# Side-chain swaps in a minibinder against an Hpt domain-containing protein

The binder covers a helical surface of an Hpt domain-containing protein from Comamonadaceae, where aromatic and aliphatic side chains lie among glutamines, threonines and arginines. All structures and binding outcomes described here come from computation, not from experiment.

Target sequence: MSTPQEQFRQFLESQRADYRHALPARLQQLQALWTAIDAGAAAPPLGELERLAHTLAGTAGTFGLREVGQAARALEALLAQAGEGGGPLTPGQRAEISRAVAALQDSPRD

Starting minibinder, 85 residues: SRRVREILLNLLEGLKSAEDIDIEDMRAARGLFAYHSDPDNPTHRRVATALDRFVEAIERGEPADVLMRHRDAAIESLRRALAAA

Co-folded model of the target and the binder:
């Protein structure tokens, strides 16, 4: 019979595992949003992409995925800057955001 | 929701039973609850604030009596959130 402290740690570890298992679907969602924006979607969901990046940036390090968190923070910063302009994304902004999304997708998940 | 209720129950029991405070466990608890909670729910915001304050007190190296007050506040916030669920 495990102690209450051991049960608490086991619960936390199971939640870390759940986060890691859910991460591919969240990264697929992020990629799909960027693909739609980059293809010229009529209603740009840039705010939704920024919120996803913000959530990943704020949580991934807690669950031991430092590189995912850093890549998400870099992406979030680019999206915030693009949103300040208020107009369509420039080709330069598109290139920067595309590279940041790719870097996030390629980040180690272990 | 069911996932948030499960998290609240496990956090409450873990905080009540812990003899030693492990900062990594408390950082994980803070992050876990923040990830699953509803930021528009004031009861969830109280739990998140209480966990934040507790983690910050541990990081500052506050004396044991201060840490126990923060722990007790976090426990109370969890109990209130469970009662509201």
């Amino acid at each position: 019979m495990s102690t209450p402290q051991e049960q608490f740690r086991q619960f936390l570890e199971s939640q870390r595992a759940d986060y890691r298992h859910a991460l591919p679907a969240r990264l697929q969602q992020l990629q799909a949003l960027w693909t739609a924006i980059d293809a010229g979607a009529a209603a740009p969901p840039l705010g939704e992409l920024e919120r996803l990046a913000h959530t990943l940036a704020g949580t991934a390090g807690t669950f031991g995925l430092r590189e995912v968190g850093q890549a998400a923070r870099a992406l979030e910063a680019l999206l915030a800057q693009a949103g300040e302009g208020g107009g369509p994304l420039t080709p330069g902004q598109r290139a920067e955001i595309s590279r940041a999304v790719a870097a996030l997708q390629d980040s180690p998940r272990d | 929701s069911r996932r948030v209720r499960e998290i609240l129950l496990n956090l409450l029991e873990g905080l009540k039973s812990a003899e030693d405070i492990d900062i990594e466990d408390m950082r994980a608890a803070r992050g876990l609850f923040a990830y699953h909670s509803d930021p528009d729910n004031p009861t969830h915001r109280r739990v998140a604030t209480a966990l934040d304050r507790f983690v910050e007190a541990i990081e500052r190296g506050e004396p044991a009596d201060v840490l126990m007050r923060h722990r007790d506040a976090a426990i109370e916030s969890l109990r209130r959130a469970l009662a509201a669920a």

In the starting design, binder helix 1 lays Glu6 and Asn10 against target Phe11, and Leu11 against target Phe8. Binder Asp22, in the following loop, and Asp25, in helix 2, form salt bridges with target Arg9. Further along helix 2, Ala28 meets target Leu12, Leu32 sits among target Phe11, Gln15 and Phe63, and Tyr35 reaches target Tyr19, Arg26, Thr55 and Thr59. Each variant is made from, and compared with, the best design so far, called the baseline.

## D25S

The D25S swap in helix 2 leaves predicted affinity about the same. Serine gives up the aspartate's salt bridge with target Arg9 and only grazes target Phe8, Arg9 and Leu12. Elsewhere, binder Asp20 gains a backbone hydrogen bond with target Gln5, while binder Glu6 leaves target Phe11. The salt bridge appears dispensable, or its loss is offset, and the swap is not kept.

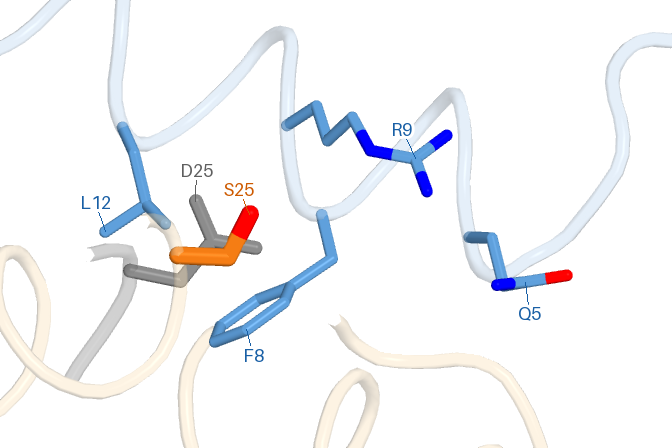
D25S near target Gln5, Phe8, Arg9 and Leu12, with the old side chain in gray, the new one in orange and target residues in blue. Each close-up shows one of several predicted models, with close polar atoms joined by dashes; the text goes by what most predictions agree on, which may be fewer bonds.

## N10I

With N10I in helix 1, the design is less likely to bind, by the model. The original asparagine rests against target Phe11. Isoleucine might seem a natural partner for that ring, but the variant cannot be placed reliably on the target, so its contacts offer no explanation. The starting design remains the baseline.

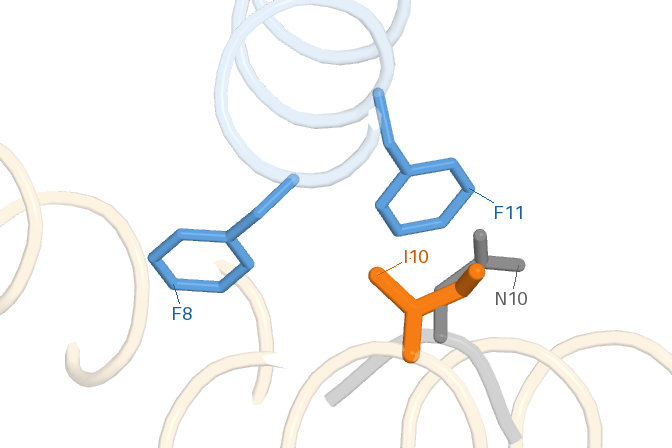
N10I, shown with target Phe8 and Phe11.

## E13Q + S17R

Predicted affinity increases with E13Q + S17R. Binder position 13, in helix 1, makes no lasting target contact as either glutamate or glutamine, and loop position 17 lies against target Pro4 as either serine or arginine.

The new contacts arise nearby: binder Ala18 meets target Gln5, binder Asp20 forms a backbone hydrogen bond with the same glutamine, and binder Ile21 reaches target Phe8. Binder Glu6 loses its contact with target Phe11. The swaps make the binder's net charge more positive and may help the loop settle against the target, but neither can be credited alone. Both enter the baseline.

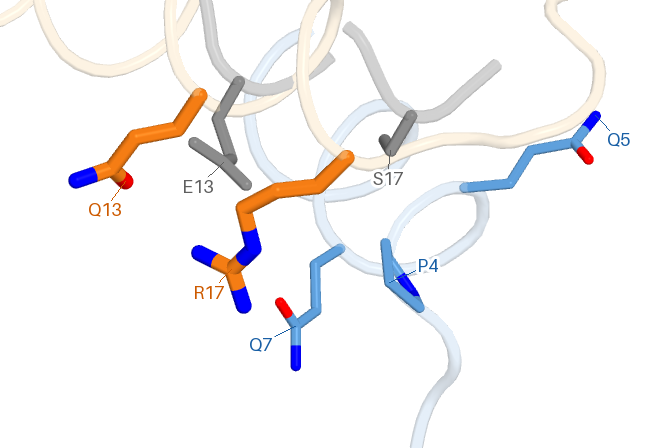
E13Q + S17R, shown with target Pro4, Gln5 and Gln7.

## L15Y

The loop swap L15Y is computed to be favorable. Leucine lies against target Phe8, whereas the larger, more polar tyrosine only brushes target Gln5, and the binder shifts on the target. Binder Arg3 and Val4 now meet target Phe11, and binder Ile7 meets target Phe8. In exchange, binder Asn10, Arg17 and Ala18 lose their packing against target Phe11, Pro4 and Gln5, respectively.

The benefit therefore seems indirect, arising from a pose that brings the beginning of helix 1 onto the target's aromatic rings. Tyr15 is carried forward.

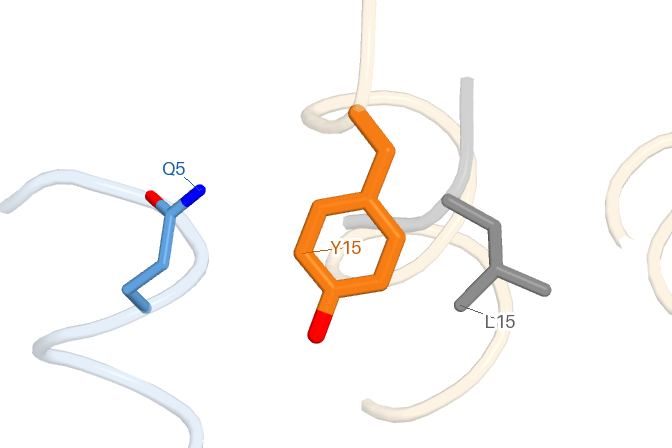
L15Y near target Gln5, with the old binder superimposed on the new pose.

## L32F

The modelled interaction gets weaker with L32F in helix 2. Phenylalanine retains the leucine's contacts with target Phe11, Gln15 and Phe63 and adds target Leu12. However, binder Val4 separates from target Phe11, and binder Ala28 from target Leu12. A rigid ring may take up too much room here, disturbing the packing around it. The baseline keeps Leu32.

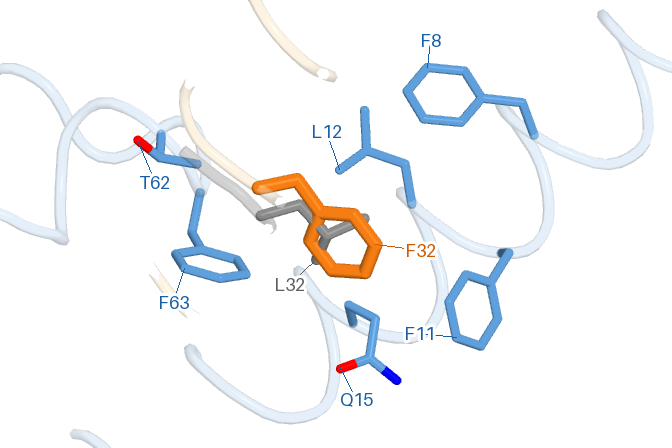
L32F among target Phe8, Phe11, Leu12, Gln15, Thr62 and Phe63.

## N10S

N10S is computed to be roughly neutral. In the shifted pose, binder Asn10 only skims target Pro4 and Gln7, and serine does the same. Binder Asp25 gains some packing against target Arg9, without evident benefit. One small polar side chain seems as suitable as the other at this now peripheral position, and the baseline is unchanged.

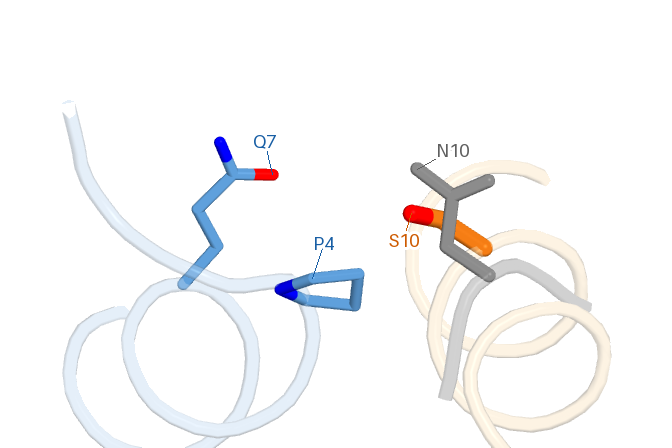
N10S beside target Pro4 and Gln7.

## Y35L

Predicted affinity decreases with Y35L in helix 2. The tyrosine spans target Tyr19, Thr59 and Phe63, but leucine holds on to Phe63 alone. A backbone hydrogen bond gained between binder Asp20 and target Gln5 does not make up the difference. The shorter aliphatic side chain probably lacks the reach and flat face needed to cover this patch, and Tyr35 stays.

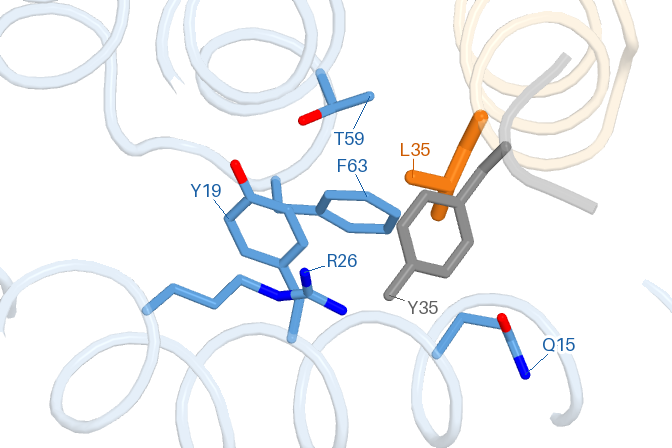
Y35L, shown with target Gln15, Tyr19, Arg26, Thr59 and Phe63.

## L32Y

L32Y is computed to be strongly unfavorable. Tyrosine still touches target Gln15 and Phe63, but exchanges the leucine's contact with target Phe11 for one with target Leu12. Binder Asp25 also gains packing against target Arg9.

Both aromatic replacements thus fare worse than leucine, which suggests a problem of shape. Tyrosine may pay a further price for bringing a hydroxyl into a largely nonpolar site with no evident hydrogen-bond partner. The swap is discarded.

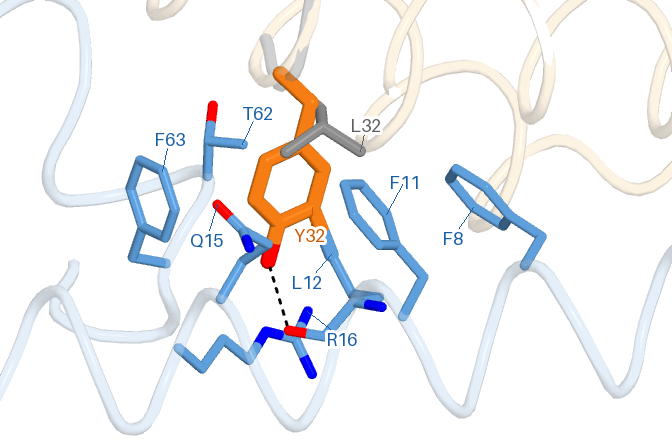
L32Y among target Phe8, Phe11, Leu12, Gln15, Arg16, Thr62 and Phe63.

## L8I + A28F

Together, L8I + A28F leave the modelled interaction about as strong as before. In helix 1, binder Leu8 rests on target Phe8, which isoleucine scarcely reaches. In helix 2, phenylalanine at position 28 keeps the alanine's contacts with target Phe8 and Leu12 and extends to target Arg16. A gain at one site could cancel a loss at the other, or both swaps could be neutral. Neither is kept.

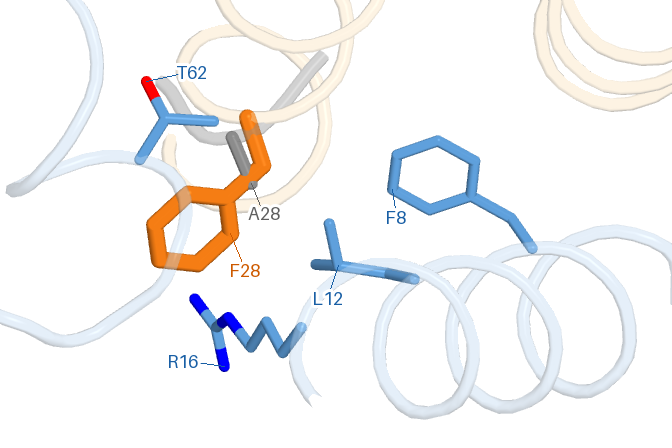
A28F, shown with target Phe8, Leu12, Arg16 and Thr62.

## D22N

Predicted affinity holds steady with the loop swap D22N. Asparagine has nearly the shape of aspartate but no charge, and the salt bridge with target Arg9 fades to a marginal contact. Binder Asp25, already paired with that arginine, now packs against it as well and may compensate. The baseline retains Asp22.

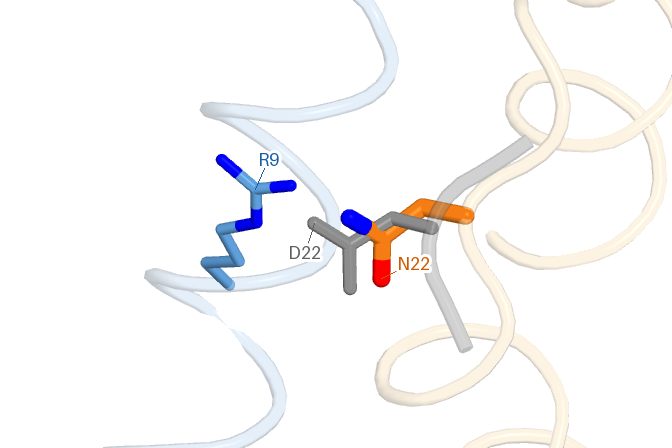
D22N beside target Arg9.

## L8Y + Y35F

The variant L8Y + Y35F is less likely to bind, by the model. Tyrosine at binder position 8 contacts target Phe8, as leucine does. Phenylalanine at position 35 keeps target Tyr19 and Phe63, loses target Thr59, and gains target Ala22 and Arg26, including a backbone hydrogen bond with the arginine. Binder Arg3 comes away from target Phe11.

The cost could lie in the missing hydroxyl at position 35, the added bulk at position 8, or both. The baseline takes neither swap.

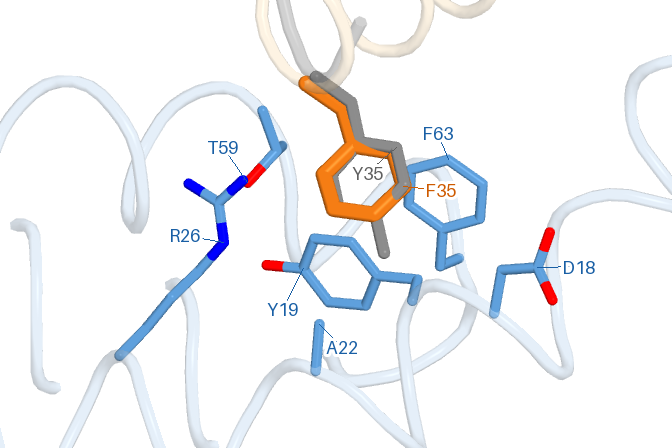
Y35F near target Tyr19, Ala22, Arg26, Thr59 and Phe63, with the old binder superimposed on the new pose.

## L8D + A29V

L8D + A29V makes no appreciable difference to predicted affinity. Aspartate at binder position 8 largely gives up the leucine's contact with target Phe8, while valine at position 29, in helix 2, touches that ring just as alanine does. Binder Asp25 gains a hydrogen bond to target Gln5. Tolerance of a charge suggests that position 8 contributes little, although the accompanying swap could mask a loss. The pair is not carried forward.

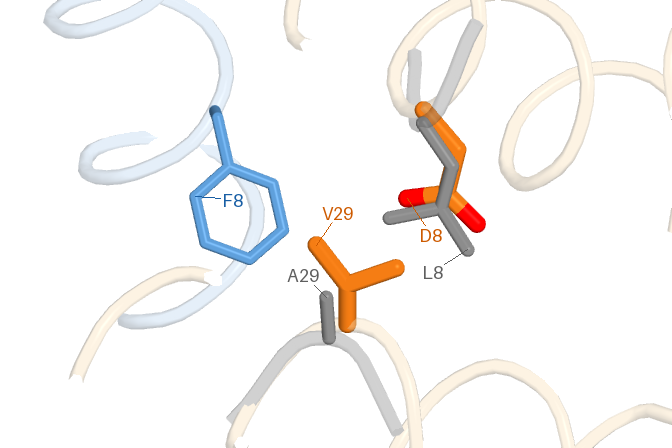
L8D + A29V, shown with target Phe8.

## D25S in the shifted pose

Made on the current baseline, D25S is again computed to be about neutral. Serine preserves the contact with target Phe8 but cannot form the salt bridge with target Arg9, and binder Asp22 loses its own bridge to that arginine too. Since even this combined loss has little effect, the charge pairs probably add little, as is common for salt bridges exposed to water. Asp25 remains.

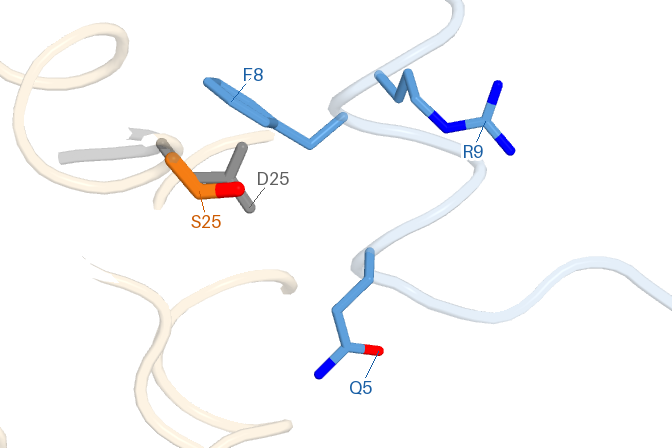
D25S near target Gln5, Phe8 and Arg9.

## L8M

The modelled interaction is essentially unchanged by L8M. Leucine lies against target Phe8, whereas the more flexible methionine makes no persistent target contact. With no second swap to confound it, this variant is more direct evidence that the contact from binder position 8 is dispensable. The baseline stays as it is.

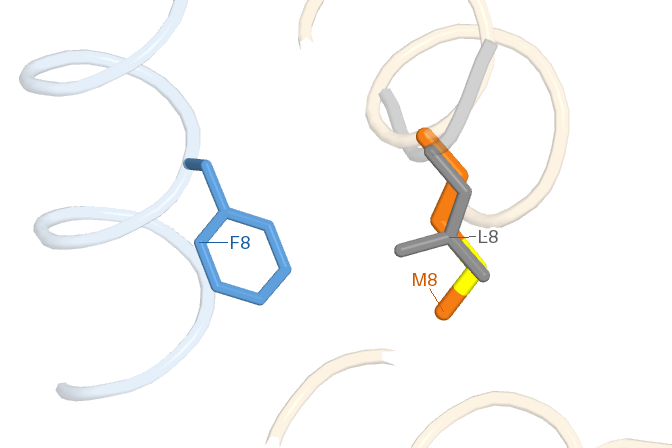
L8M, shown with target Phe8.

## A29I

A29I in helix 2 is computed to be unfavorable. Alanine and isoleucine both touch target Phe8, and nothing else changes among the contacts, so they do not explain the result. Space beside the ring may be limited, with valine tolerated in the earlier paired variant and isoleucine too large. Ala29 is retained.

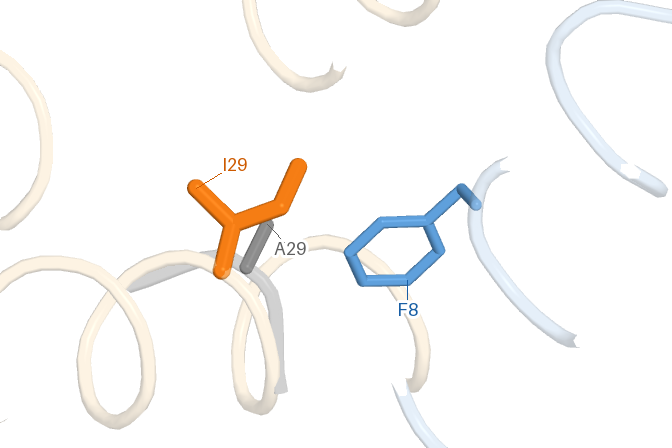
A29I beside target Phe8.

## A28I

The modelled interaction gets stronger with A28I, the neighboring position in helix 2. Isoleucine has the same partners as alanine, target Phe8 and Leu12. Its larger, branched side chain plausibly fills the space between them and the binder more completely, burying more nonpolar surface without needing a new partner. Ile28 joins the baseline.

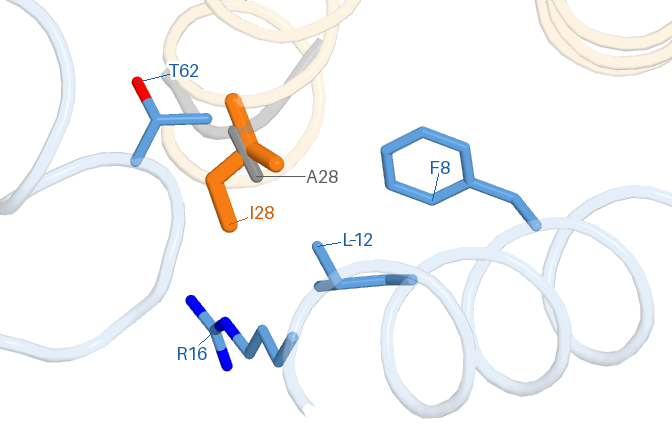
A28I, shown with target Phe8, Leu12, Arg16 and Thr62.

## I28W

Predicted affinity decreases sharply with I28W. Tryptophan still contacts target Phe8 and Leu12, so the identity of its partners does not account for the drop. The broad, rigid indole probably fits poorly in a space that suits a compact aliphatic group. The baseline keeps isoleucine.

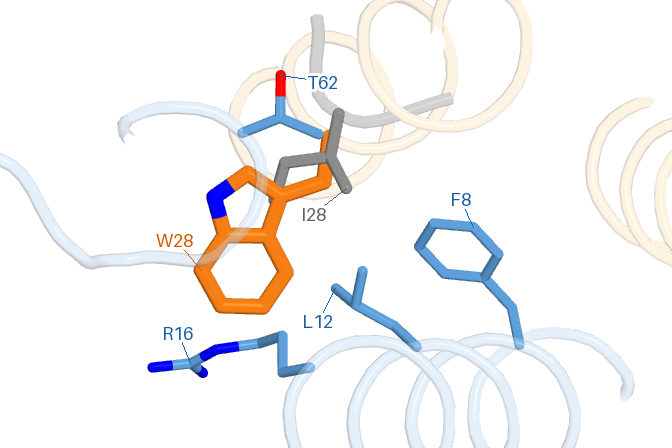
I28W, shown with target Phe8, Leu12, Arg16 and Thr62.

## G14W

With G14W, at the end of helix 1, the design is much less likely to bind, by the model. Glycine hardly reaches target Pro4, whereas tryptophan lies against target Gln5 and Phe8 and hydrogen-bonds to the glutamine. Binder Arg3 gains a hydrogen bond to target Gln15 and a salt bridge with target Asp18, and binder Asn10 meets target Phe8.

Against these gains, binder Val4 loses target Phe11, and binder Ile7 and Leu8 lose target Phe8. The indole appears to displace nonpolar packing by helix 1 that is worth more than the new contacts. Gly14 stays.

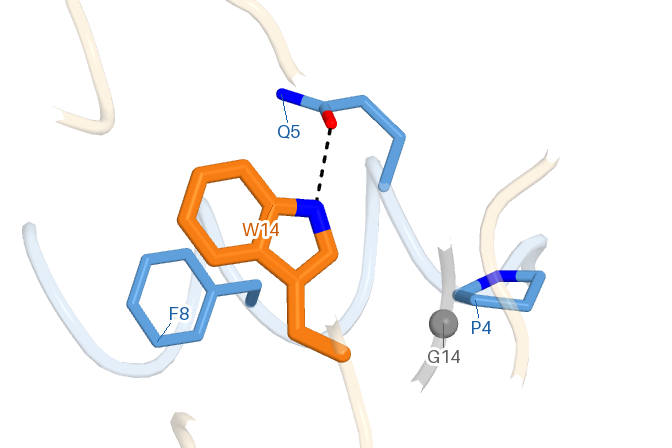
G14W near target Pro4, Gln5 and Phe8, with the old binder superimposed on the new pose.

## R3V + I28Y

The modelled interaction gets weaker with R3V + I28Y. Valine at binder position 3 keeps the arginine's contact with target Phe11. Tyrosine at position 28 retains target Phe8 and Leu12, adds target Thr62 and hydrogen-bonds to target Arg16, so no lost contact explains the outcome. A poorer fit for the ring would agree with the tryptophan result, but R3V may also contribute. Neither swap is adopted.

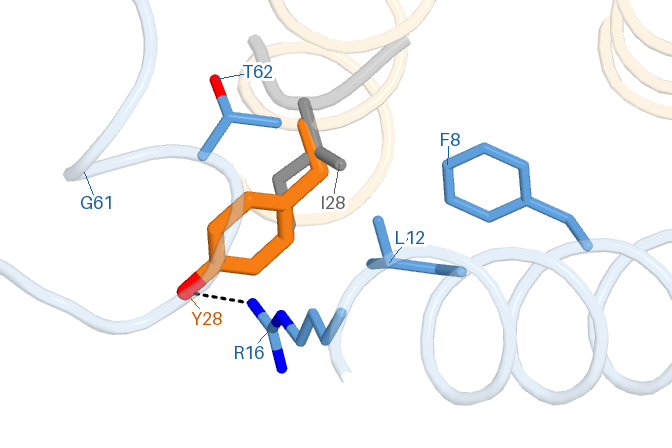
I28Y among target Phe8, Leu12, Arg16, Gly61 and Thr62.

## The final design: E13Q + L15Y + S17R + A28I

The best design overall carries E13Q + L15Y + S17R + A28I. Its predicted affinity is far higher than that of the starting design, and its interface is modelled with confidence.

Final sequence: SRRVREILLNLLQGYKRAEDIDIEDMRIARGLFAYHSDPDNPTHRRVATALDRFVEAIERGEPADVLMRHRDAAIESLRRALAAA

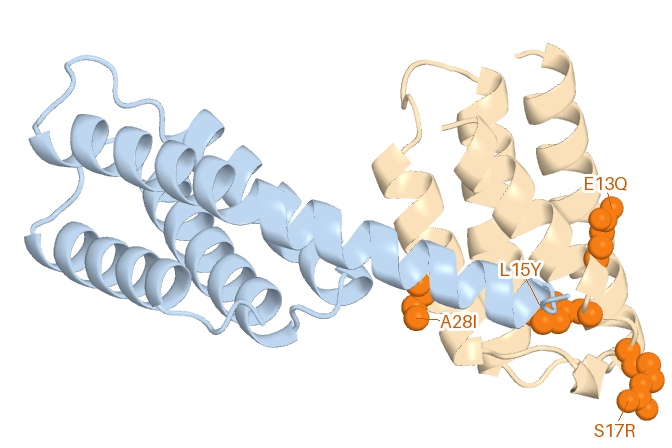
The whole final complex, with the target in pale blue, the binder in pale orange and side chains that differ from the start as orange spheres.

## What the predictions favor against this target

The predictions favor closely fitted nonpolar packing around target Phe8, Phe11, Leu12 and Phe63. Binder helix 1 supplies Arg3, Val4 and Ile7 to target Phe11, and Ile7 and Leu11 to target Phe8, in the pose that accompanies binder Tyr15. Binder Gln13 and Arg17 are favored as a pair, though neither has a steady contact in the final complex.

On helix 2, the preferred side chains are isoleucine at 28, a small residue at 29, leucine at 32 and tyrosine at 35. That tyrosine covers target Tyr19, Thr59 and Phe63 and hydrogen-bonds to target Arg26, while the untested binder His36 hydrogen-bonds to target Gln15. The salt bridges to target Arg9 and the contact from binder position 8 appear to matter less.

The predictions argue against aromatic rings at binder position 32, tryptophan at 14 or 28, isoleucine at 29 and leucine at 35, as well as isoleucine at 10 in the starting design. Added bulk that reaches more of the target is not favored when it disturbs the packing already in place.